Swapping side chains in a minibinder against a FeoA-like protein

The target is the ferrous iron transporter FeoA-like domain-containing protein from Bacteroidota.

Target sequence: MTETHLTLADIPKGSKAEVIGFHDIPLSLRLMELGFAPGAEIKVDCHAPLGCPVCISLDGDYHLTLRKSEAETIEVKLV

Starting binder sequence: SEEEEVFEFLEYFKENAPPKYRKYFEKDPKSPKEAIDVIAEVFGEINPEIAKALRKYFESGNIRKALRYAEWLLKQLAKQ

Computed backbone of the complex, before any changes:
């Protein structure tokens, strides 16, 4: 068993990650528009107490919040 | 160069696309714009919004991000 496919929802506060793909193709169109392209760098700034939303910094410049359900569709690797 | 990357990706795309899309590769594109259009037309058969988004991403000047997304899409398509 491997855990080589992490999602943005799985990484802890303060971690940096790189987008590698998506689990939901229709949603990926909107996520790409927000800046979640494969190769984009994400830093997790916080998790709300209930695990939603996830607060992130994208490419060092843009601060966004995502629902946990959205973050679960973004495949990442730790950097 | 970015132009070389587009054409290199098109060759990768041709080699990895499911056979039913071969009709889109019968003419050789002469420019990066034409190459992008071929790629977008393949995805447009599946969902016209994907084709529209790809053209938009390429036109925005974010060529490498657009190519990374297109490569990822191709891998999803090839799984089917």
């Amino acid at each position: 068993m491997t855990e080589t496919h992490l999602t943005l929802a799985d990484i802890p506060k303060g971690s940096k990650a790189e987008v590698i793909g998506f689990h939901d193709i229709p949603l990926s169109l909107r996520l790409m528009e927000l800046g979640f392209a494969p190769g984009a760098e994400i830093k997790v700034d916080c998790h709300a107490p209930l695990g939603c939303p996830v607060c992130i910094s994208l490419d060092g410049d843009y601060h966004l919040t995502l629902r946990k359900s959205e973050a679960e569709t973004i495949e990442v690797k730790l950097v | 160069s970015e132009e070389e990357e587009v054409f290199e990706f098109l060759e990768y795309f041709k080699e990895n696309a499911p056979p039913k899309y071969r009709k889109y590769f019968e003419k050789d594109p002469k420019s990066p714009k034409e190459a992008i259009d071929v790629i977008a037309e393949v995805f447009g058969e599946i969902n016209p919004e994907i084709a529209k988004a790809l053209r938009k991403y390429f036109e925005s000047g974010n060529i490498r991000k657009a190519l990374r997304y297109a490569e990822w899409l191709l891998k999803q398509l090839a799984k089917q």

All structures and binding effects described here are computed, not measured.

What does p.Glu49Phe do in the binder's fourth helix, where the glutamate only grazes target Leu29?

Prediction: This variant comes out behind the starting design, which remains the current lead. Phe49 also just grazes Leu29, and binder Tyr57 loses its hydrogen bond to that leucine's backbone. The ring seems to gain no useful packing in return.

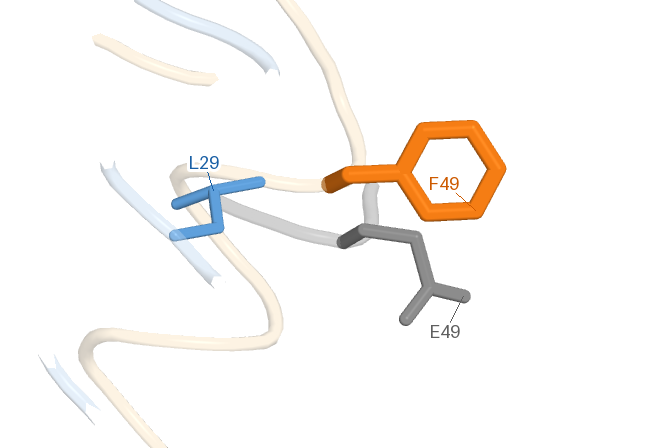
The p.Glu49Phe swap beside target Leu29, with the old side chain gray, the new one orange and the target residue blue. These views use one predicted model apiece and draw its polar contacts as dashes; the text goes by what most predictions agree on, which may be fewer bonds.

What if p.Tyr57Ile is paired with p.Tyr69His? Binder Tyr57, in helix 4, touches target Met32 and hydrogen-bonds to the Leu29 backbone. Binder Tyr69, in helix 5, lies against target Phe22, Ser28, Leu29, Met32 and Pro38, hydrogen-bonding to Ser28.

Prediction: The pair is predicted to diminish binding and is dropped. The binder cannot be placed reliably, so its new contacts are unknown. Smaller side chains may cover this largely nonpolar patch less well.

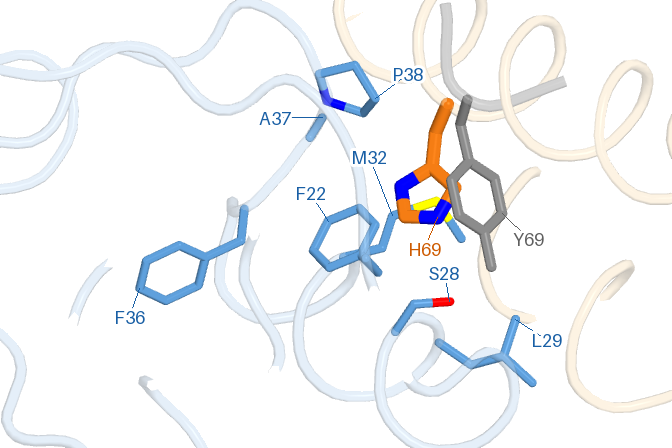
The p.Tyr69His swap among target residues including Phe22, Ser28 and Met32.

How do p.Lys56Gln and p.Arg68Lys fare together? Binder Lys56, in helix 4, forms a salt bridge with target Glu33, while Arg68, in helix 5, rests against target loop residues Pro38 and Gly39.

Prediction: The variant is a poorer predicted binder than the start. Gln56 makes no lasting contact, and Lys68 reaches only Pro38. Binder Tyr57 also loses its hydrogen bond, and Tyr69 its packing against target Ser28. Either swap could be responsible.

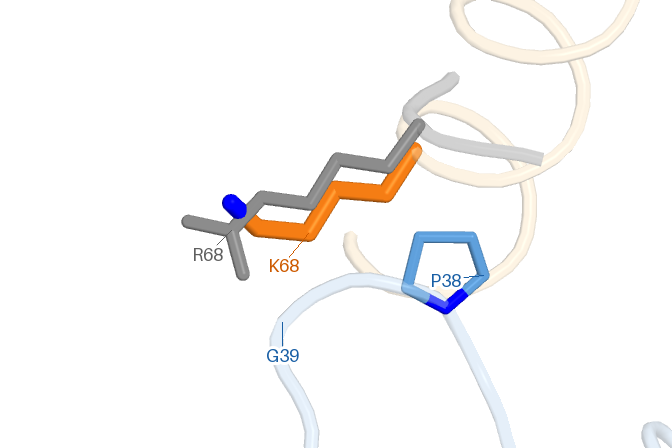
The p.Arg68Lys swap beside target Pro38 and Gly39.

What follows from p.Ala53Tyr with p.Tyr69Ile? Binder Ala53, in helix 4, brushes target Leu29, whereas Tyr69 spans the patch around target Ser28 and Met32.

Prediction: Computed binding is far weaker, and neither swap is kept. No trustworthy bound arrangement emerges. Isoleucine lacks tyrosine's ring and hydroxyl, and Tyr53 might crowd the interface, but these effects cannot be separated.

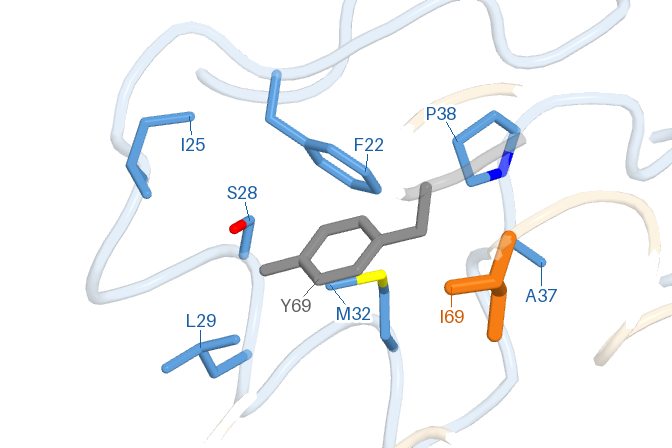
The p.Tyr69Ile swap near target Phe22, Ser28, Met32 and Pro38.

What about p.Ala53Val alone, replacing the same alanine at the edge of target Leu29?

Prediction: The swap is predicted to boost binding greatly, and this variant becomes the current lead. Val53 nestles against target Met32 and Glu33. Binder Tyr57 moves its hydrogen bond from the backbone of target Leu29 to that of Met32 and gains contact with Ala37. A compact branched side chain probably fills space that alanine leaves open against the target helix.

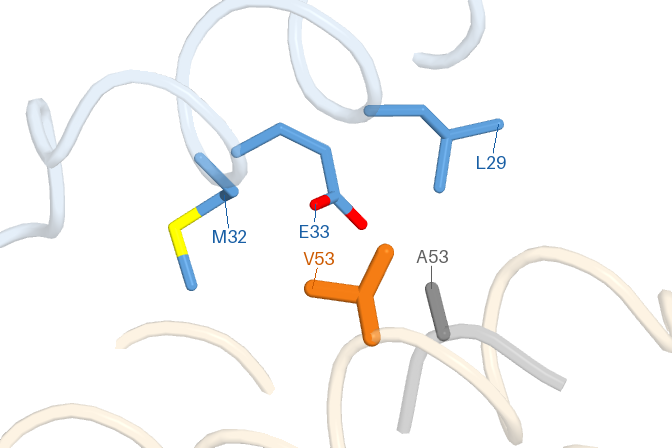
The p.Ala53Val swap with target Leu29, Met32 and Glu33.

How does the current lead respond to p.Arg68Gln plus p.Leu73Phe? In binder helix 5, Arg68 meets target Pro38 and Gly39, and Leu73 meets target Ile25.

Prediction: The variant comes out far behind and is set aside. Gln68 keeps only Pro38, while Phe73 still touches Ile25. Binder Tyr69 and Trp72 lose packing against target Ser28, and binder Gln76 parts from Ile25, suggesting that the whole helix sits less snugly.

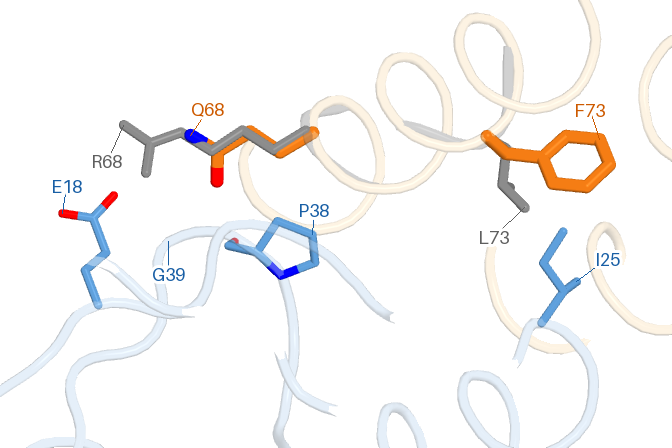
The p.Arg68Gln and p.Leu73Phe swaps with target Glu18, Ile25, Pro38 and Gly39.

What does p.Tyr57Glu do, given that this tyrosine touches target Met32 and Ala37 and hydrogen-bonds to the Met32 backbone?

Prediction: The swap is predicted to be damaging, so tyrosine stays. Glu57 still touches Met32 but loses the other interactions and sits near the likewise negative target Glu33. Binder Val53 loses Met32, and binder Lys65 loses target Ala40. Removing the ring probably hurts, with charge repulsion adding to the cost.

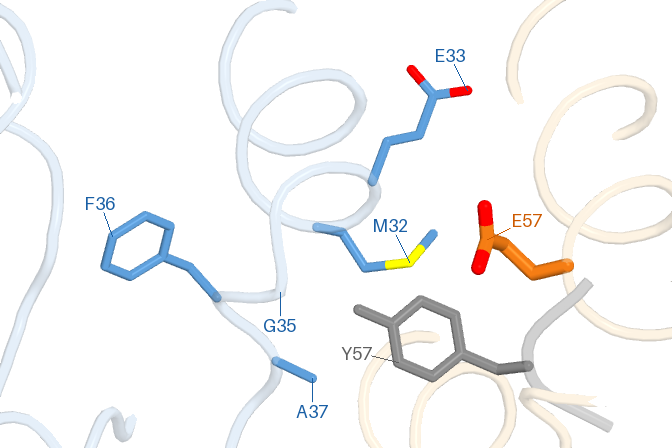
The p.Tyr57Glu swap near target Met32, Glu33 and Ala37.

What happens with p.Lys65Arg and p.Leu73Ile? Binder Lys65, in helix 5, touches target Ala37 and Ala40 and forms a salt bridge with Asp59; binder Leu73 touches target Ile25.

Prediction: The pair is predicted to be advantageous and joins Val53 in the current lead. Arg65 keeps lysine's contacts and adds target Gly39, Ile73 stays against Ile25, and binder Trp72 gains target Asp24. Arginine's broad tip may suit the loop, though neither swap can be credited alone.

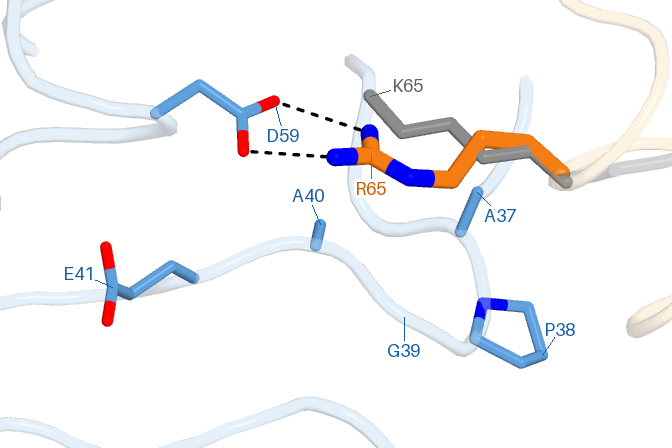
The p.Lys65Arg swap near target Ala37, Gly39, Ala40 and Asp59.

What is the effect of p.Gln76Asn, where binder helix 5 leans on target Ile25?

Prediction: Modelled binding is weaker, so glutamine is retained. Asn76 hardly reaches Ile25. The amide is unchanged but the side chain is one carbon shorter, which points to reach as the likely issue.

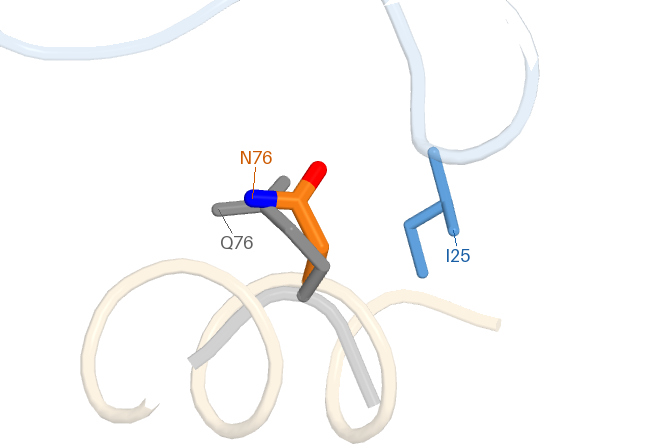
The p.Gln76Asn swap beside target Ile25.

How does p.Arg65Asp fare with p.Trp72Asn? Binder Arg65 pairs with target Asp59 and touches Ala37, Gly39 and Ala40. Binder Trp72, on the same helix, covers target Gly21, Phe22, Asp24, Ile25 and Ser28.

Prediction: This variant comes out behind the current lead. Asp65 keeps only Ala37. Asn72 touches Gly21, and both it and binder Gln76 hydrogen-bond to the Phe22 backbone. Binder Ile50 loses Ile25, and Arg68 its salt bridge with target Glu18. The new hydrogen bonds apparently cannot repay the lost packing and charge pairing.

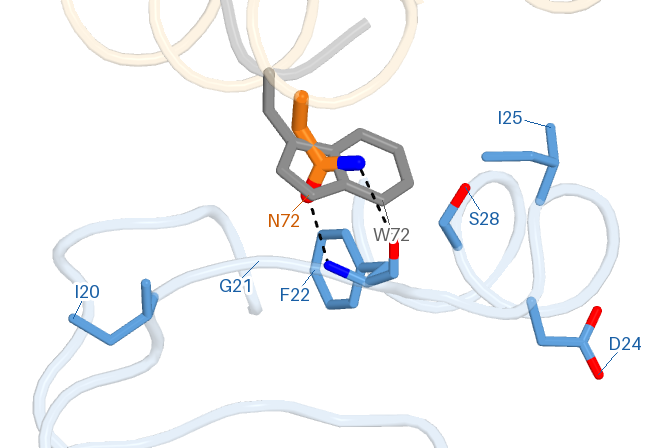
The p.Trp72Asn swap near target Gly21, Phe22 and Ile25.

What if p.Arg65Ile alone replaces the arginine that lies along the target's Ala37 loop and pairs with Asp59?

Prediction: The result is a much poorer predicted binder, and arginine stays. The variant's placement is too uncertain to assign contacts. A short, branched, neutral side chain presumably supplies neither the reach nor the charge this site favors.

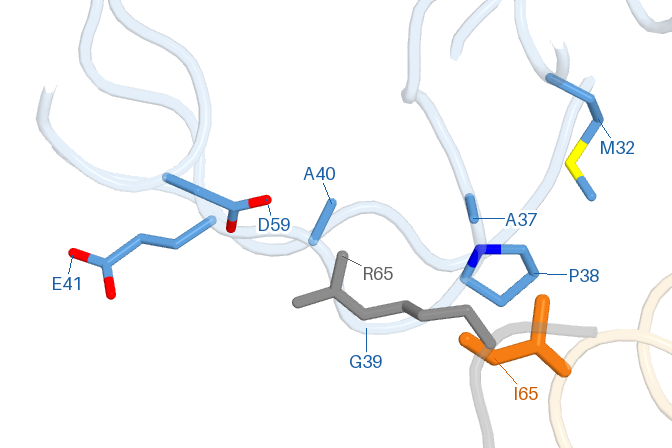
The p.Arg65Ile swap near target Ala37, Ala40 and Asp59.

What does p.Asn62Arg do at a binder loop position with no persistent target contact?

Prediction: It is predicted to be tolerated, with essentially no change, and is not adopted. Arg62 finds no regular partner either, probably leaving its charge little to do.

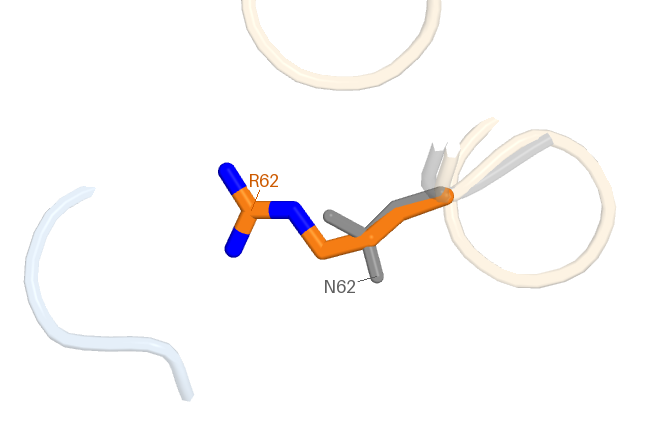
The p.Asn62Arg swap, with no target residue near enough to show.

What comes of p.Tyr69Met with p.Ile73His? Binder Tyr69 now touches target Phe22, Ser28, Met32 and Pro38 and hydrogen-bonds to Ser28, while binder Ile73 meets target Ile25.

Prediction: The pair is predicted to diminish binding sharply and is discarded. Both new side chains touch only Met32. Binder Trp72 trades target Asp24 for Met32 and Pro38, and binder Ile50 loses Ile25. The interface appears to rearrange, perhaps around the space the tyrosine vacates, though either swap may contribute.

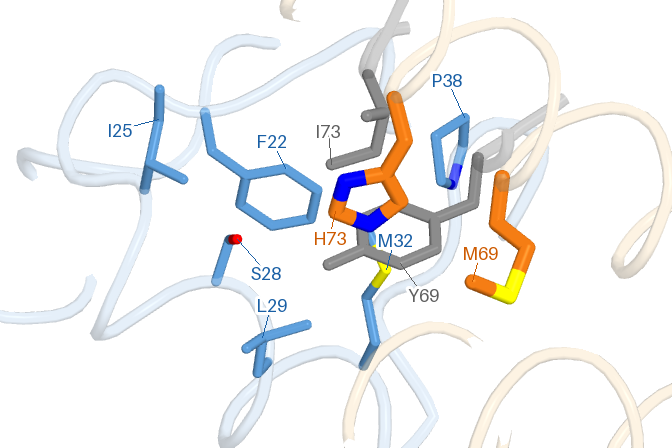
The p.Tyr69Met and p.Ile73His swaps near target Ile25, Ser28 and Met32.

How about p.Lys52Arg, at a lysine in binder helix 4 that makes no sustained target contact?

Prediction: Computed binding is about the same, and the current lead stands. Arg52 does form a salt bridge with target Glu33; the contacts do not explain why this brings no gain.

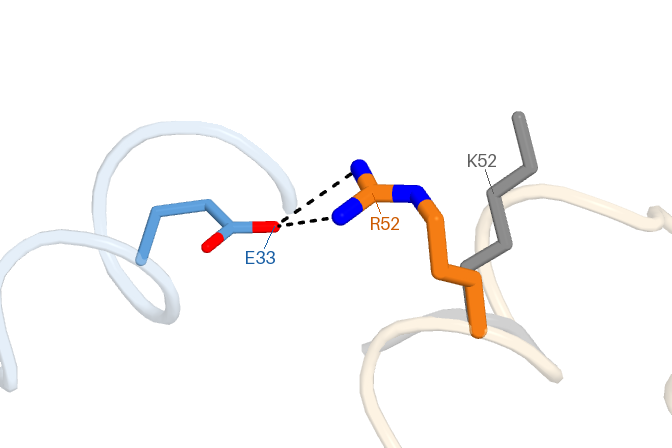
The p.Lys52Arg swap beside target Glu33.

What does p.Ala17Val change in a binder loop, where alanine has no regular target partner?

Prediction: The variant comes out level and is not carried forward. Val17 also fails to engage the target, so its extra bulk likely goes unused.

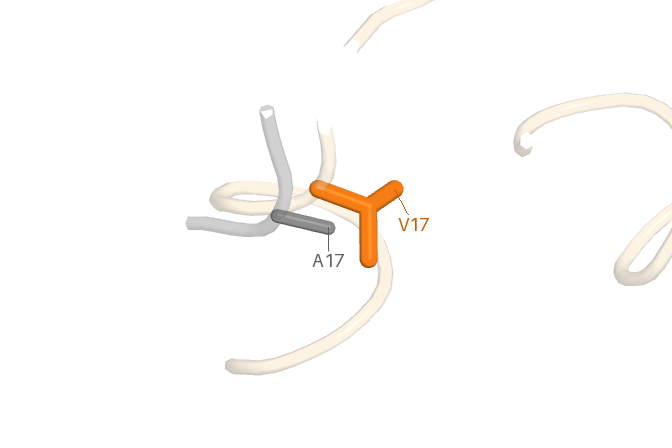
The p.Ala17Val swap, with no target residue close enough to draw.

What happens when p.Glu49Asp accompanies p.Asn62Arg? Binder Glu49 now rests against target Leu29, while binder Asn62 has no stable contact.

Prediction: The pair is predicted to be tolerated without benefit, leaving the current lead in place. Asp49 keeps Leu29, and Arg62 stays unengaged. Binder Arg68 loses its salt bridge with target Glu18, which suggests that this bridge contributes little.

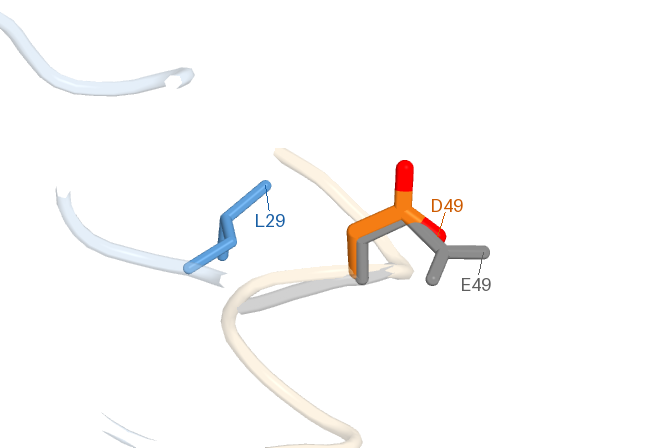
The p.Glu49Asp swap beside target Leu29.

What does p.Arg65Asp do by itself, where arginine touches target Ala37, Gly39 and Ala40 and pairs with Asp59?

Prediction: Modelled binding is weaker, and the swap is dropped. Asp65 retains only Ala37, and the bridge from binder Arg68 to target Glu18 disappears too. Lost length and positive charge are the likely causes, although the contacts do not explain why isoleucine costs even more.

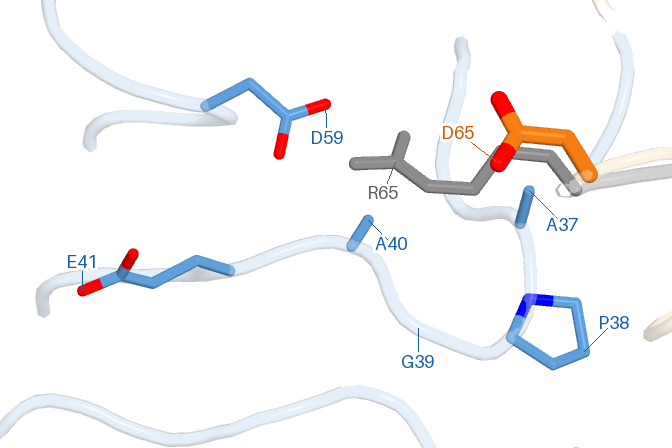
The p.Arg65Asp swap near target Ala37, Gly39, Ala40 and Asp59.

The best design overall carries p.Ala53Val, p.Lys65Arg and p.Leu73Ile. It comes out far ahead of the start in the prediction, with a confidently modelled interface.

Final binder sequence: SEEEEVFEFLEYFKENAPPKYRKYFEKDPKSPKEAIDVIAEVFGEINPEIAKVLRKYFESGNIRRALRYAEWILKQLAKQ

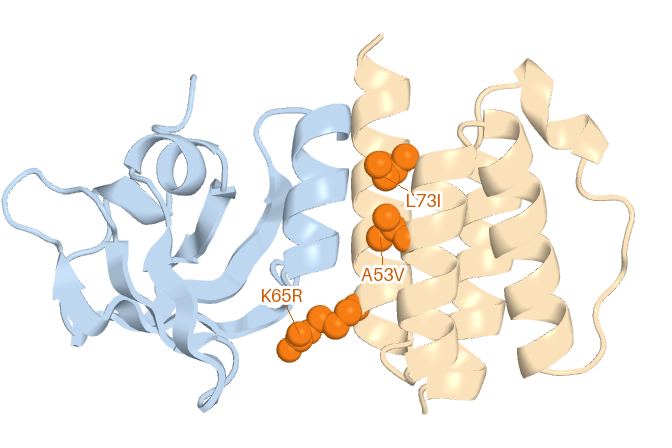
The final complex, with the target pale blue, the binder pale orange and side chains that differ from the start as orange spheres.

What does this target want from a binder?

In binder helix 4, the predictions favor a compact hydrophobic residue at 53, where valine against target Met32 gives the clearest single gain, and a tyrosine at 57 that hydrogen-bonds to the Met32 backbone. In helix 5, they favor a long, positive side chain at 65 that follows the target's Ala37 loop and pairs with Asp59. Binder Ile50, Ile73 and Gln76 gather around target Ile25, with glutamine's length preferred at 76. The binder's large aromatics, Tyr69 and Trp72, cover the surface around target Phe22 and Ser28, and its Arg68 covers target Pro38 and Gly39; these look worth keeping, though the evidence comes only from paired swaps.

The predictions argue against an acid at binder position 57 or 65, isoleucine at 65, phenylalanine at 49 and smaller replacements for the interface aromatics. The binder loop swaps and an added salt bridge from position 52 bring no predicted gain, so close packing against the target's helix and neighboring loops appears to be the priority.